A lone tryptophan, on a short loop between two helices, marked the binding site on this target, an HTH cro/C1-type domain-containing protein from Hyphomicrobiales. All the structures and outcomes described here were computed, and none was tested experimentally.

The target sequence was: MCLSSAQCRAARALLAWSQDDLSSASKVAKATIANFEAGKRSPYERTLQDMKHALEGAGVVFIPENGGGAGVRLAKRADASIDTNETETVQYEEYLENDAPPGAGG

The starting design, an 83-residue minibinder, was: SRVIIPMHVLLKIMIRLRPRLERGEREPDVRAIAADALRAGGIDSERAVRKLERLFQRGVERVRAGASPEEALERVMRRIRRQ

Predicted complex (target, then binder):
């Protein structure tokens, strides 16, 4: 189904994304997103798909109408784990920064 | 110590930096962007802010050296996932 203006606003809220954030992620002009969400214009289906794809890539799941209307939620996605121990991380970062040595071969 | 960061928080940092770099902004405030994204994601860790600032700052430096913003930031994302 096509992305609705309400689904778009709700998805952005789940991600804590602004219209500018969605514009950057989807490569759709901010004015297009703003006019769509304000109910002023409906973009081409391709443009709606680009916006939906960007939101899905960020982890949004669009719930089918069978659930009492169109809904949105966050999927459980593999989260990133980062090591905040700067001593060990700095050593590996310096090694990885140097693309010239093929360290993976050694 | 390790901190778990949801993908949409990391993406928020990337997608906020990208348009600034595309406009030619020389020194975007990477720390502020990372801090805001982590706070919005419910992560209260100054070490995580500093770590993400360092990782994304390397992407900014690659753009200043001529890499495309999209490629540079995707490389940062790959590096984070490898940890």
């Amino acid at each position: 189904m096509c992305l609705s203006s309400a689904q778009c606003r709700a998805a952005r809220a789940l991600l804590a994304w602004s219209q500018d954030d969605l514009s950057s992620a989807s490569k759709v002009a901010k004015a297009t997103i703003a006019n769509f969400e304000a109910g002023k214009r409906s973009p081409y289906e391709r443009t709606l798909q680009d916006m939906k794809h960007a939101l899905e890539g960020a982890g949004v799941v669009f719930i089918p109408e069978n659930g009492g209307g169109a809904g949105v939620r966050l999927a459980k996605r593999a989260d990133a784990s980062i090591d905040t121990n700067e001593t060990e991380t700095v050593q590996y970062e310096e090694y990885l920064e140097n693309d010239a040595p093929p360290g993976a071969g050694g | 110590s390790r901190v778990i960061i949801p993908m949409h928080v990391l993406l928020k940092i990337m997608i906020r930096l990208r348009p600034r770099l595309e406009r030619g902004e020389r020194e975007p405030d990477v720390r502020a962007i990372a801090a805001d994204a982590l706070r919005a994601g419910g992560i209260d860790s100054e070490r995580a802010v500093r770590k993400l600032e360092r990782l994304f700052q390397r992407g900014v430096e690659r753009v200043r050296a001529g890499a495309s913003p999209e490629e540079a930031l995707e490389r940062v994302m790959r590096r984070i996932r490898r940890q």

The binder's N-terminal strand paired with the target's A80 to T84 through backbone hydrogen bonds. Its first helix lay against target L15, W17, D21, A25 and A58, its third covered target I82, and arginines on its third and fourth helices reached the target's acidic tail.

The first candidate was V3->K, in the binder's strand, where valine shared a backbone hydrogen bond with target I82 and rested against T84. The modelled interaction was essentially unchanged, and the starting design remained the baseline. Lysine kept both contacts, probably because backbone pairing asks little of this side chain.

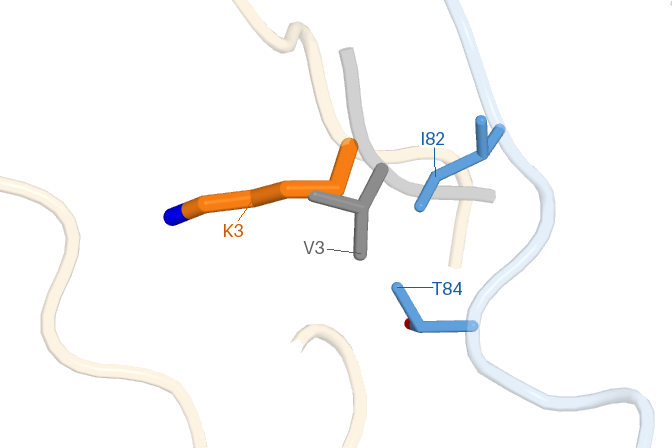
V3->K beside target I82 and T84, with the old side chain gray, the new one orange and the target's residues blue. Each close-up shows one of several predicted models, with close polar atoms joined by dashes; the text follows the consensus of the predictions, so the two can differ.

Next came I15->L with S45->D. On the first helix, I15 touched target W17, D21 and A25 and hydrogen-bonded through its backbone to S24, while the binder's loop residue S45 had no lasting partner. The pair gave a predicted gain and became the baseline. Leucine kept the hydrogen bond and lay against W17, S24 and A25, and the aspartate found no stable contact. A better fit beside the tryptophan seemed plausible, though the two replacements were not separated.

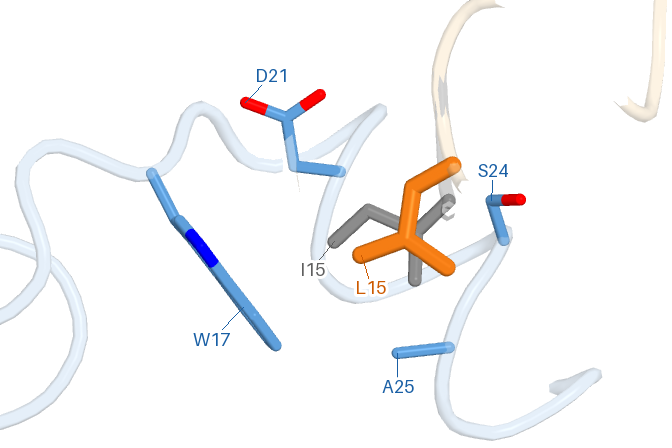
I15->L among target W17, D21, S24 and A25.

V3->L and I80->Y changed the strand valine beside target I82 and T84, and a fourth-helix isoleucine that grazed target A80 to I82. The modelled interaction got weaker. Leucine preserved the valine's contacts and tyrosine pressed against target A80 and I82, but binder L52 lost touch with I82. The ring may have crowded that packing, although either replacement could have contributed.

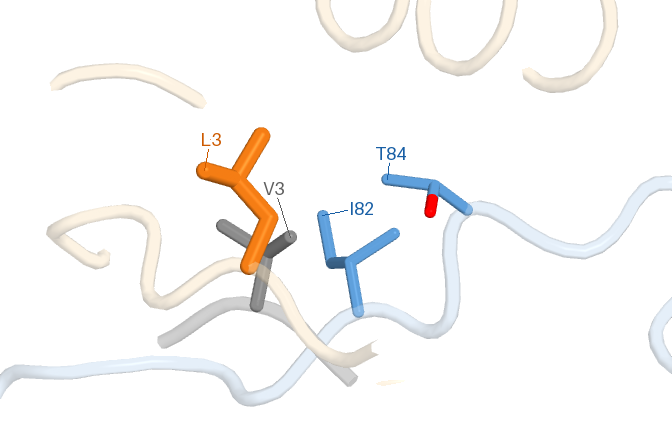
V3->L next to target I82 and T84.

I4->E replaced a strand residue lying against target D79 and S81. The prediction hardly moved, and isoleucine stayed. Glutamate hydrogen-bonded to S81 but brought its negative charge near D79, so the two effects may have cancelled.

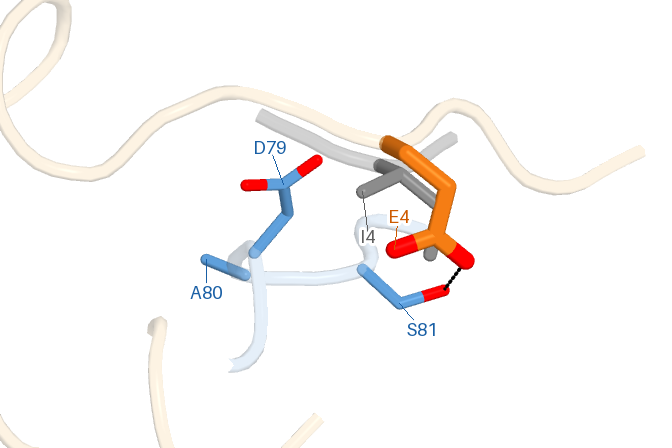
I4->E with target D79, A80 and S81.

With L15->K, lysine took the place of the binder leucine touching target W17, S24 and A25. The predicted loss was large. The binder could no longer be placed reliably, so there were no new contacts to interpret. Most likely this largely nonpolar patch could not repay the cost of stripping water from a charge.

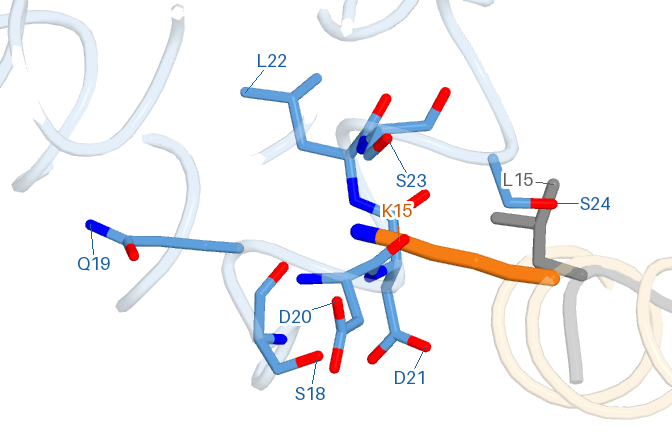
L15->K laid onto the earlier design's pose, near target S18 to S24.

R16->N changed the neighbouring binder arginine, which formed a salt bridge with target D21. Predicted strength held level, and the baseline stood. Asparagine hydrogen-bonded to the same aspartate, suggesting that a neutral donor could serve here.

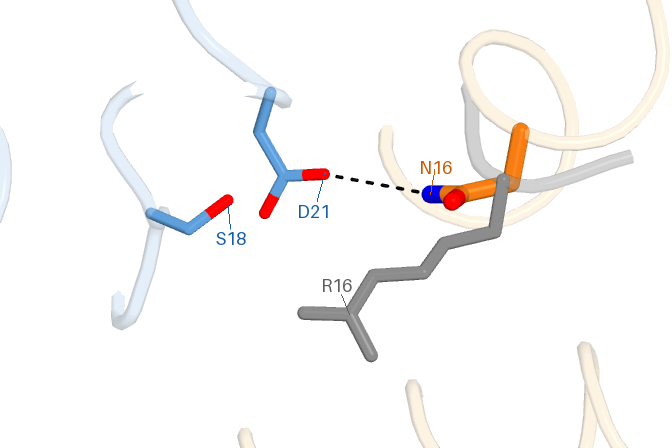
R16->N facing target S18 and D21.

Early in the first helix, M7->L replaced a methionine that only brushed target G57, A78 and D79. The modelled interaction got stronger, and leucine was carried forward. It settled against A78, where its branched, less flexible side chain probably made a steadier nonpolar contact.

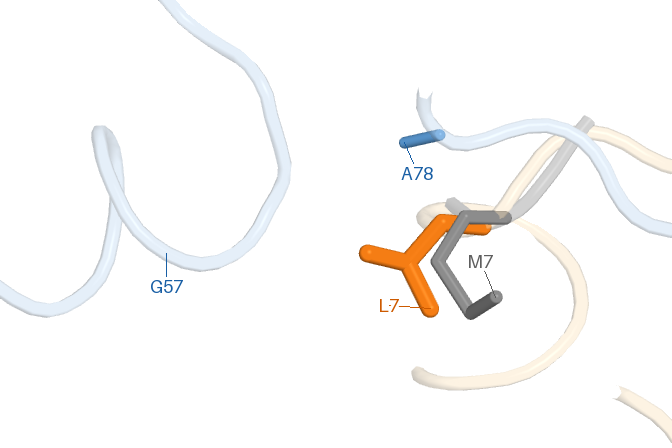
M7->L near target G57 and A78.

The following candidate combined I4->P, at the strand residue touching target D79 and S81, with L7->M, at the leucine on target A78. A predicted loss resulted. Proline retained only D79, and methionine merely skimmed target A78 and A80. Undoing the previous gain could account for this, so any cost of putting proline in the strand remained uncertain.

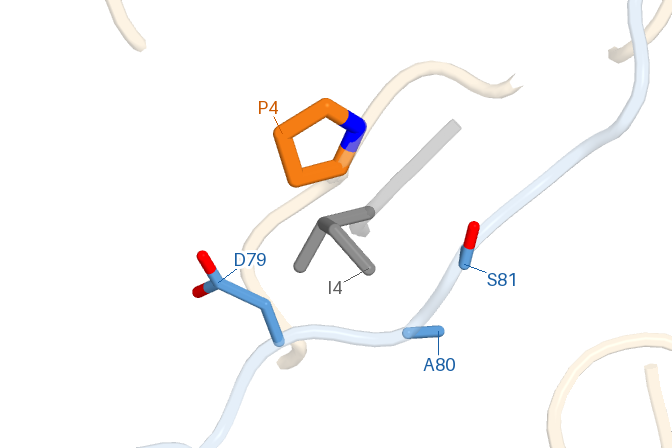
I4->P alongside target D79, A80 and S81.

On the third helix, K51->N replaced a lysine that lay across target I82 and hydrogen-bonded to the backbone of D83. This weakened the modelled interaction. Asparagine made neither contact and only grazed target T84 and N85. It was presumably too short to do both of lysine's jobs, packing with a hydrocarbon stem and bonding at the tip.

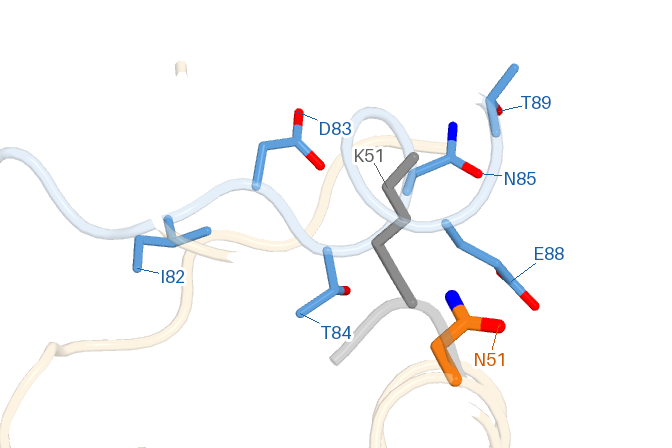
K51->N with target I82, D83, T84 and N85.

I5->N was tried with L15->Y. Binder I5 paired with the backbone of target A80 and leaned on I82, while binder L15 occupied the patch of target W17, S24 and A25. The modelled interaction became much weaker. Tyrosine kept leucine's contacts, but asparagine held none, the binder shifted, and its S1 lost the hydrogen bonds to target T84, even as its I4 reached I82. That pointed to disrupted strand pairing, without clearing the tyrosine.

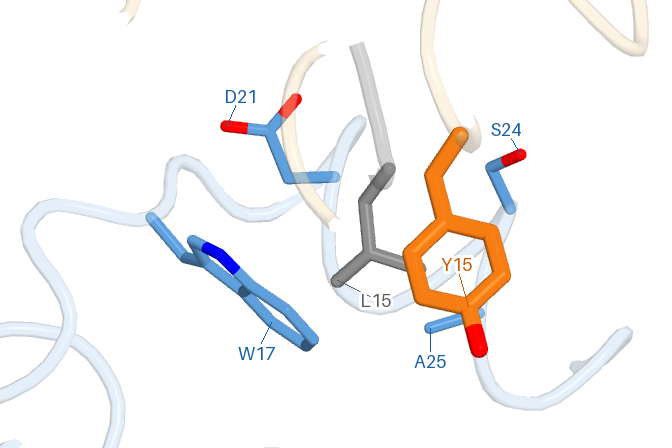
L15->Y among target W17, D21, S24 and A25.

R16->K and Q83->F changed the arginine bridging to target D21 and the binder's last residue, which lightly touched target S81. Together they produced a predicted loss. Lysine kept the salt bridge and phenylalanine found no lasting partner, so the contacts offered no clear explanation.

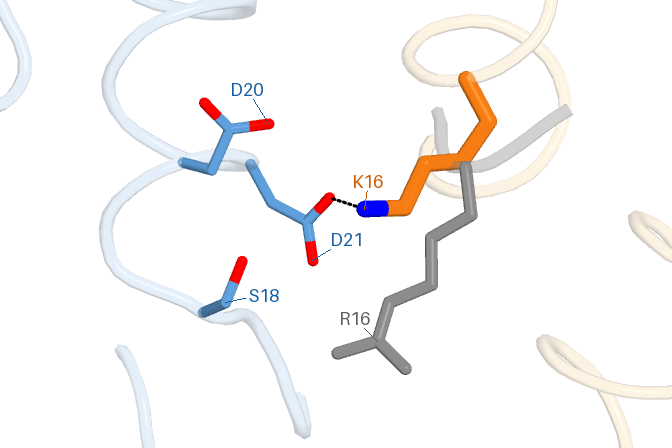
R16->K near target S18, D20 and D21.

R58->K altered a third-helix arginine that by now only skirted target E93 and E94. There was no appreciable predicted change, and arginine was retained. Lysine made no stable contact, but there had apparently been little to lose.

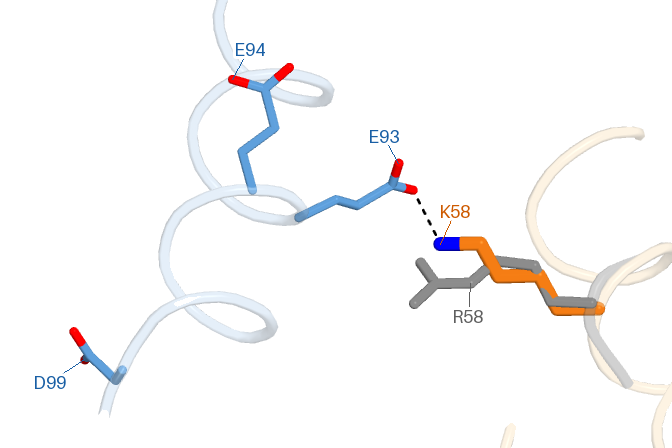
R58->K with target E93, E94 and D99.

On the fourth helix, R79->I replaced an arginine with no persistent target contact in the baseline. The modelled interaction stayed much the same, and the candidate was set aside. Isoleucine also lacked a partner. Elsewhere, binder R18 gained a hydrogen bond to target S24 and binder E70 a salt bridge to target K27, without evident benefit.

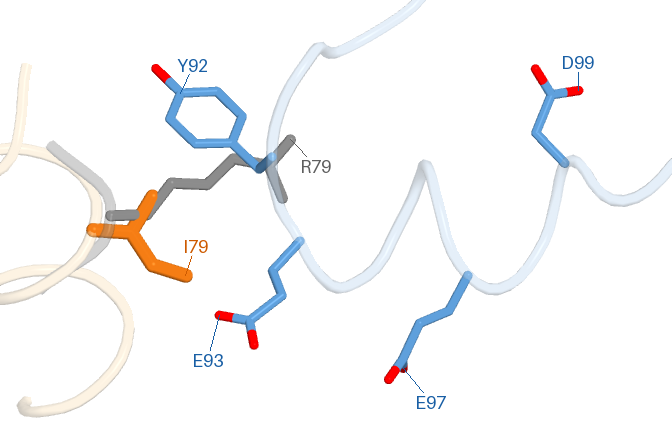
R79->I with target Y92, E93, E97 and D99.

R79->Y put a ring at that same unengaged position. The prediction was again level, leaving arginine in place. Yet tyrosine hydrogen-bonded to the backbone of target E88 and nestled against Y92 and Y95, and binder R58 also met Y92. If the tail was mobile, the cost of holding it still may have offset these contacts.

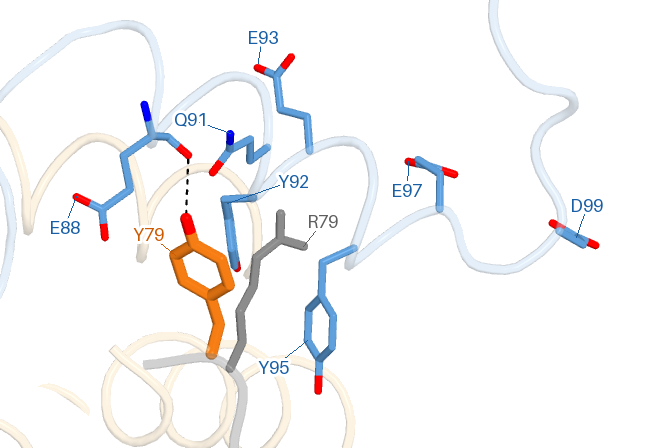
R79->Y near target E88, Y92 and Y95.

P19->V changed a first-helix proline in glancing contact with target S24. It brought a predicted gain and joined the baseline. Valine touched S24 just as lightly, while binder K12 lost its packing against target D21 and binder L15 its backbone bond to S24. The contacts did not explain the gain, though removing a proline may have eased the helix.

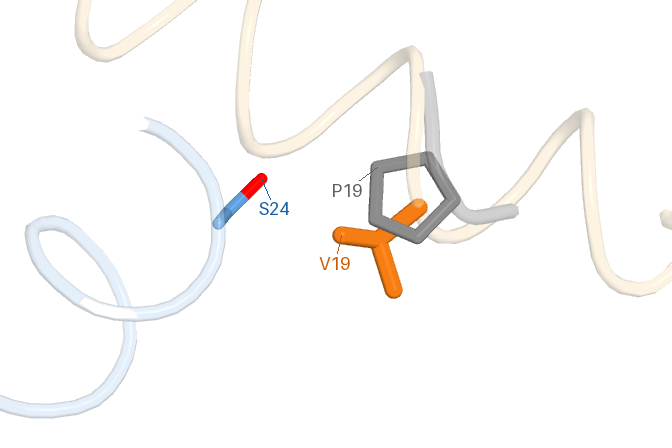
P19->V beside target S24.

A48->S and K51->Y both fell on the third helix, where alanine brushed target I82 and T84, and lysine held I82 and the D83 backbone. The modelled interaction weakened. Serine remained marginal, and tyrosine kept I82 but lacked the hydrogen bond. Binder L55 gained target V90, but binder L52 left I82 and binder S1 lost a bond to target N85. The missing D83 bond echoed K51->N, though serine's part was unresolved.

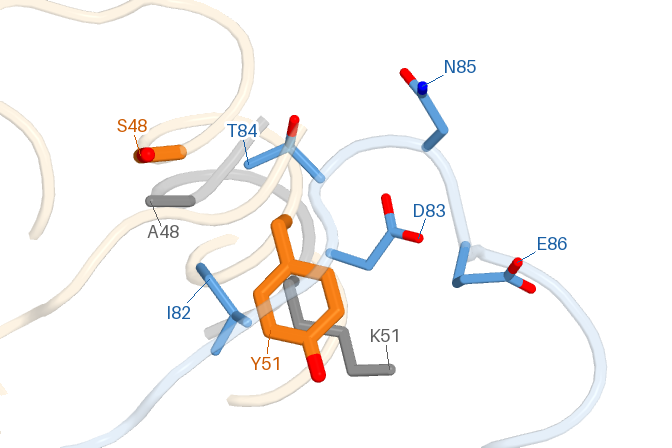
K51->Y and A48->S along target I82 to E86.

L15->I with K51->Y changed the leucine on target W17, S24 and A25, and the lysine on target I82 and D83. The outcome was a large predicted loss. Isoleucine touched the same three residues, and tyrosine again kept I82 without bonding to D83. The binder's L52 and S1 lost the same contacts as before, and its V3 came off target T84. The steeper fall than in the previous candidate suggested that leucine's shape suited position 15 better, although no candidate isolated that difference.

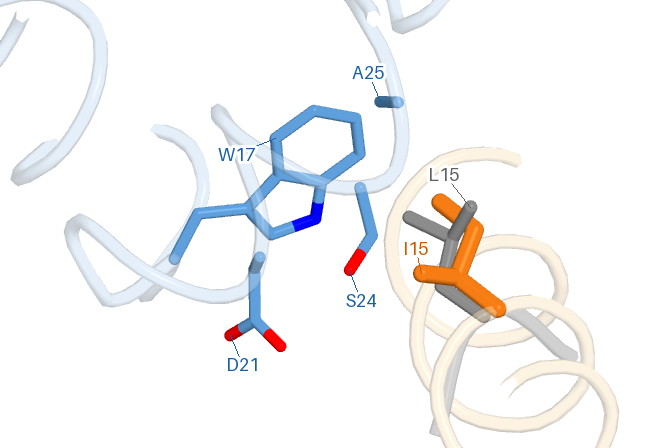
L15->I among target W17, D21, S24 and A25.

The best design was the baseline reached with P19->V, which also carried M7->L, I15->L and S45->D. Its modelled interaction was far stronger than the starting design's, and its interface was predicted with confidence.

Its sequence was: SRVIIPLHVLLKIMLRLRVRLERGEREPDVRAIAADALRAGGIDDERAVRKLERLFQRGVERVRAGASPEEALERVMRRIRRQ

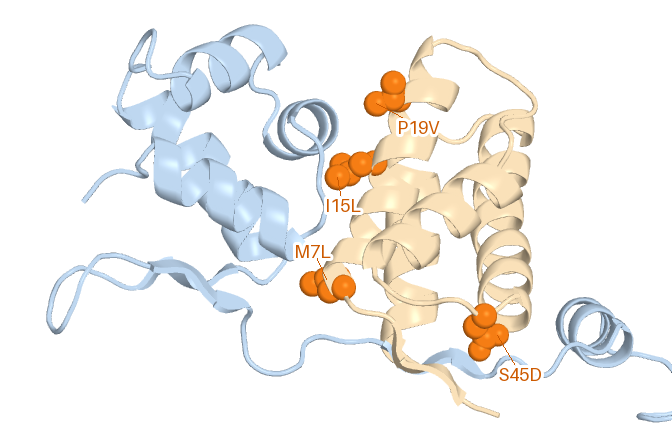
The final complex, with the target pale blue, the binder pale orange and the side chains that differ from the start as orange spheres.

Overall, the predictions favored a binder that paired its first five residues with target A80 to T84 and surrounded target I82 with its own I5, K51 and L52. Position 51 seemed to need a long side chain that could both pack and donate a hydrogen bond to target D83. On the first helix, they favored leucine at 7 against target A78, leucine at 15 beside target W17, a hydrogen-bond donor at 16 for target D21, and valine over proline at 19. Binder H8, L11 and K12 also lined the tryptophan's surroundings but were never varied.

Lysine at binder position 3 and glutamate at 4 were tolerated, and replacements facing the acidic tail brought no predicted gain. The predictions argued against lysine at 15 and asparagine at 51 and, less certainly because they came in paired replacements, against a polar residue at 5 or bulky rings at 51 and 80 beside target I82.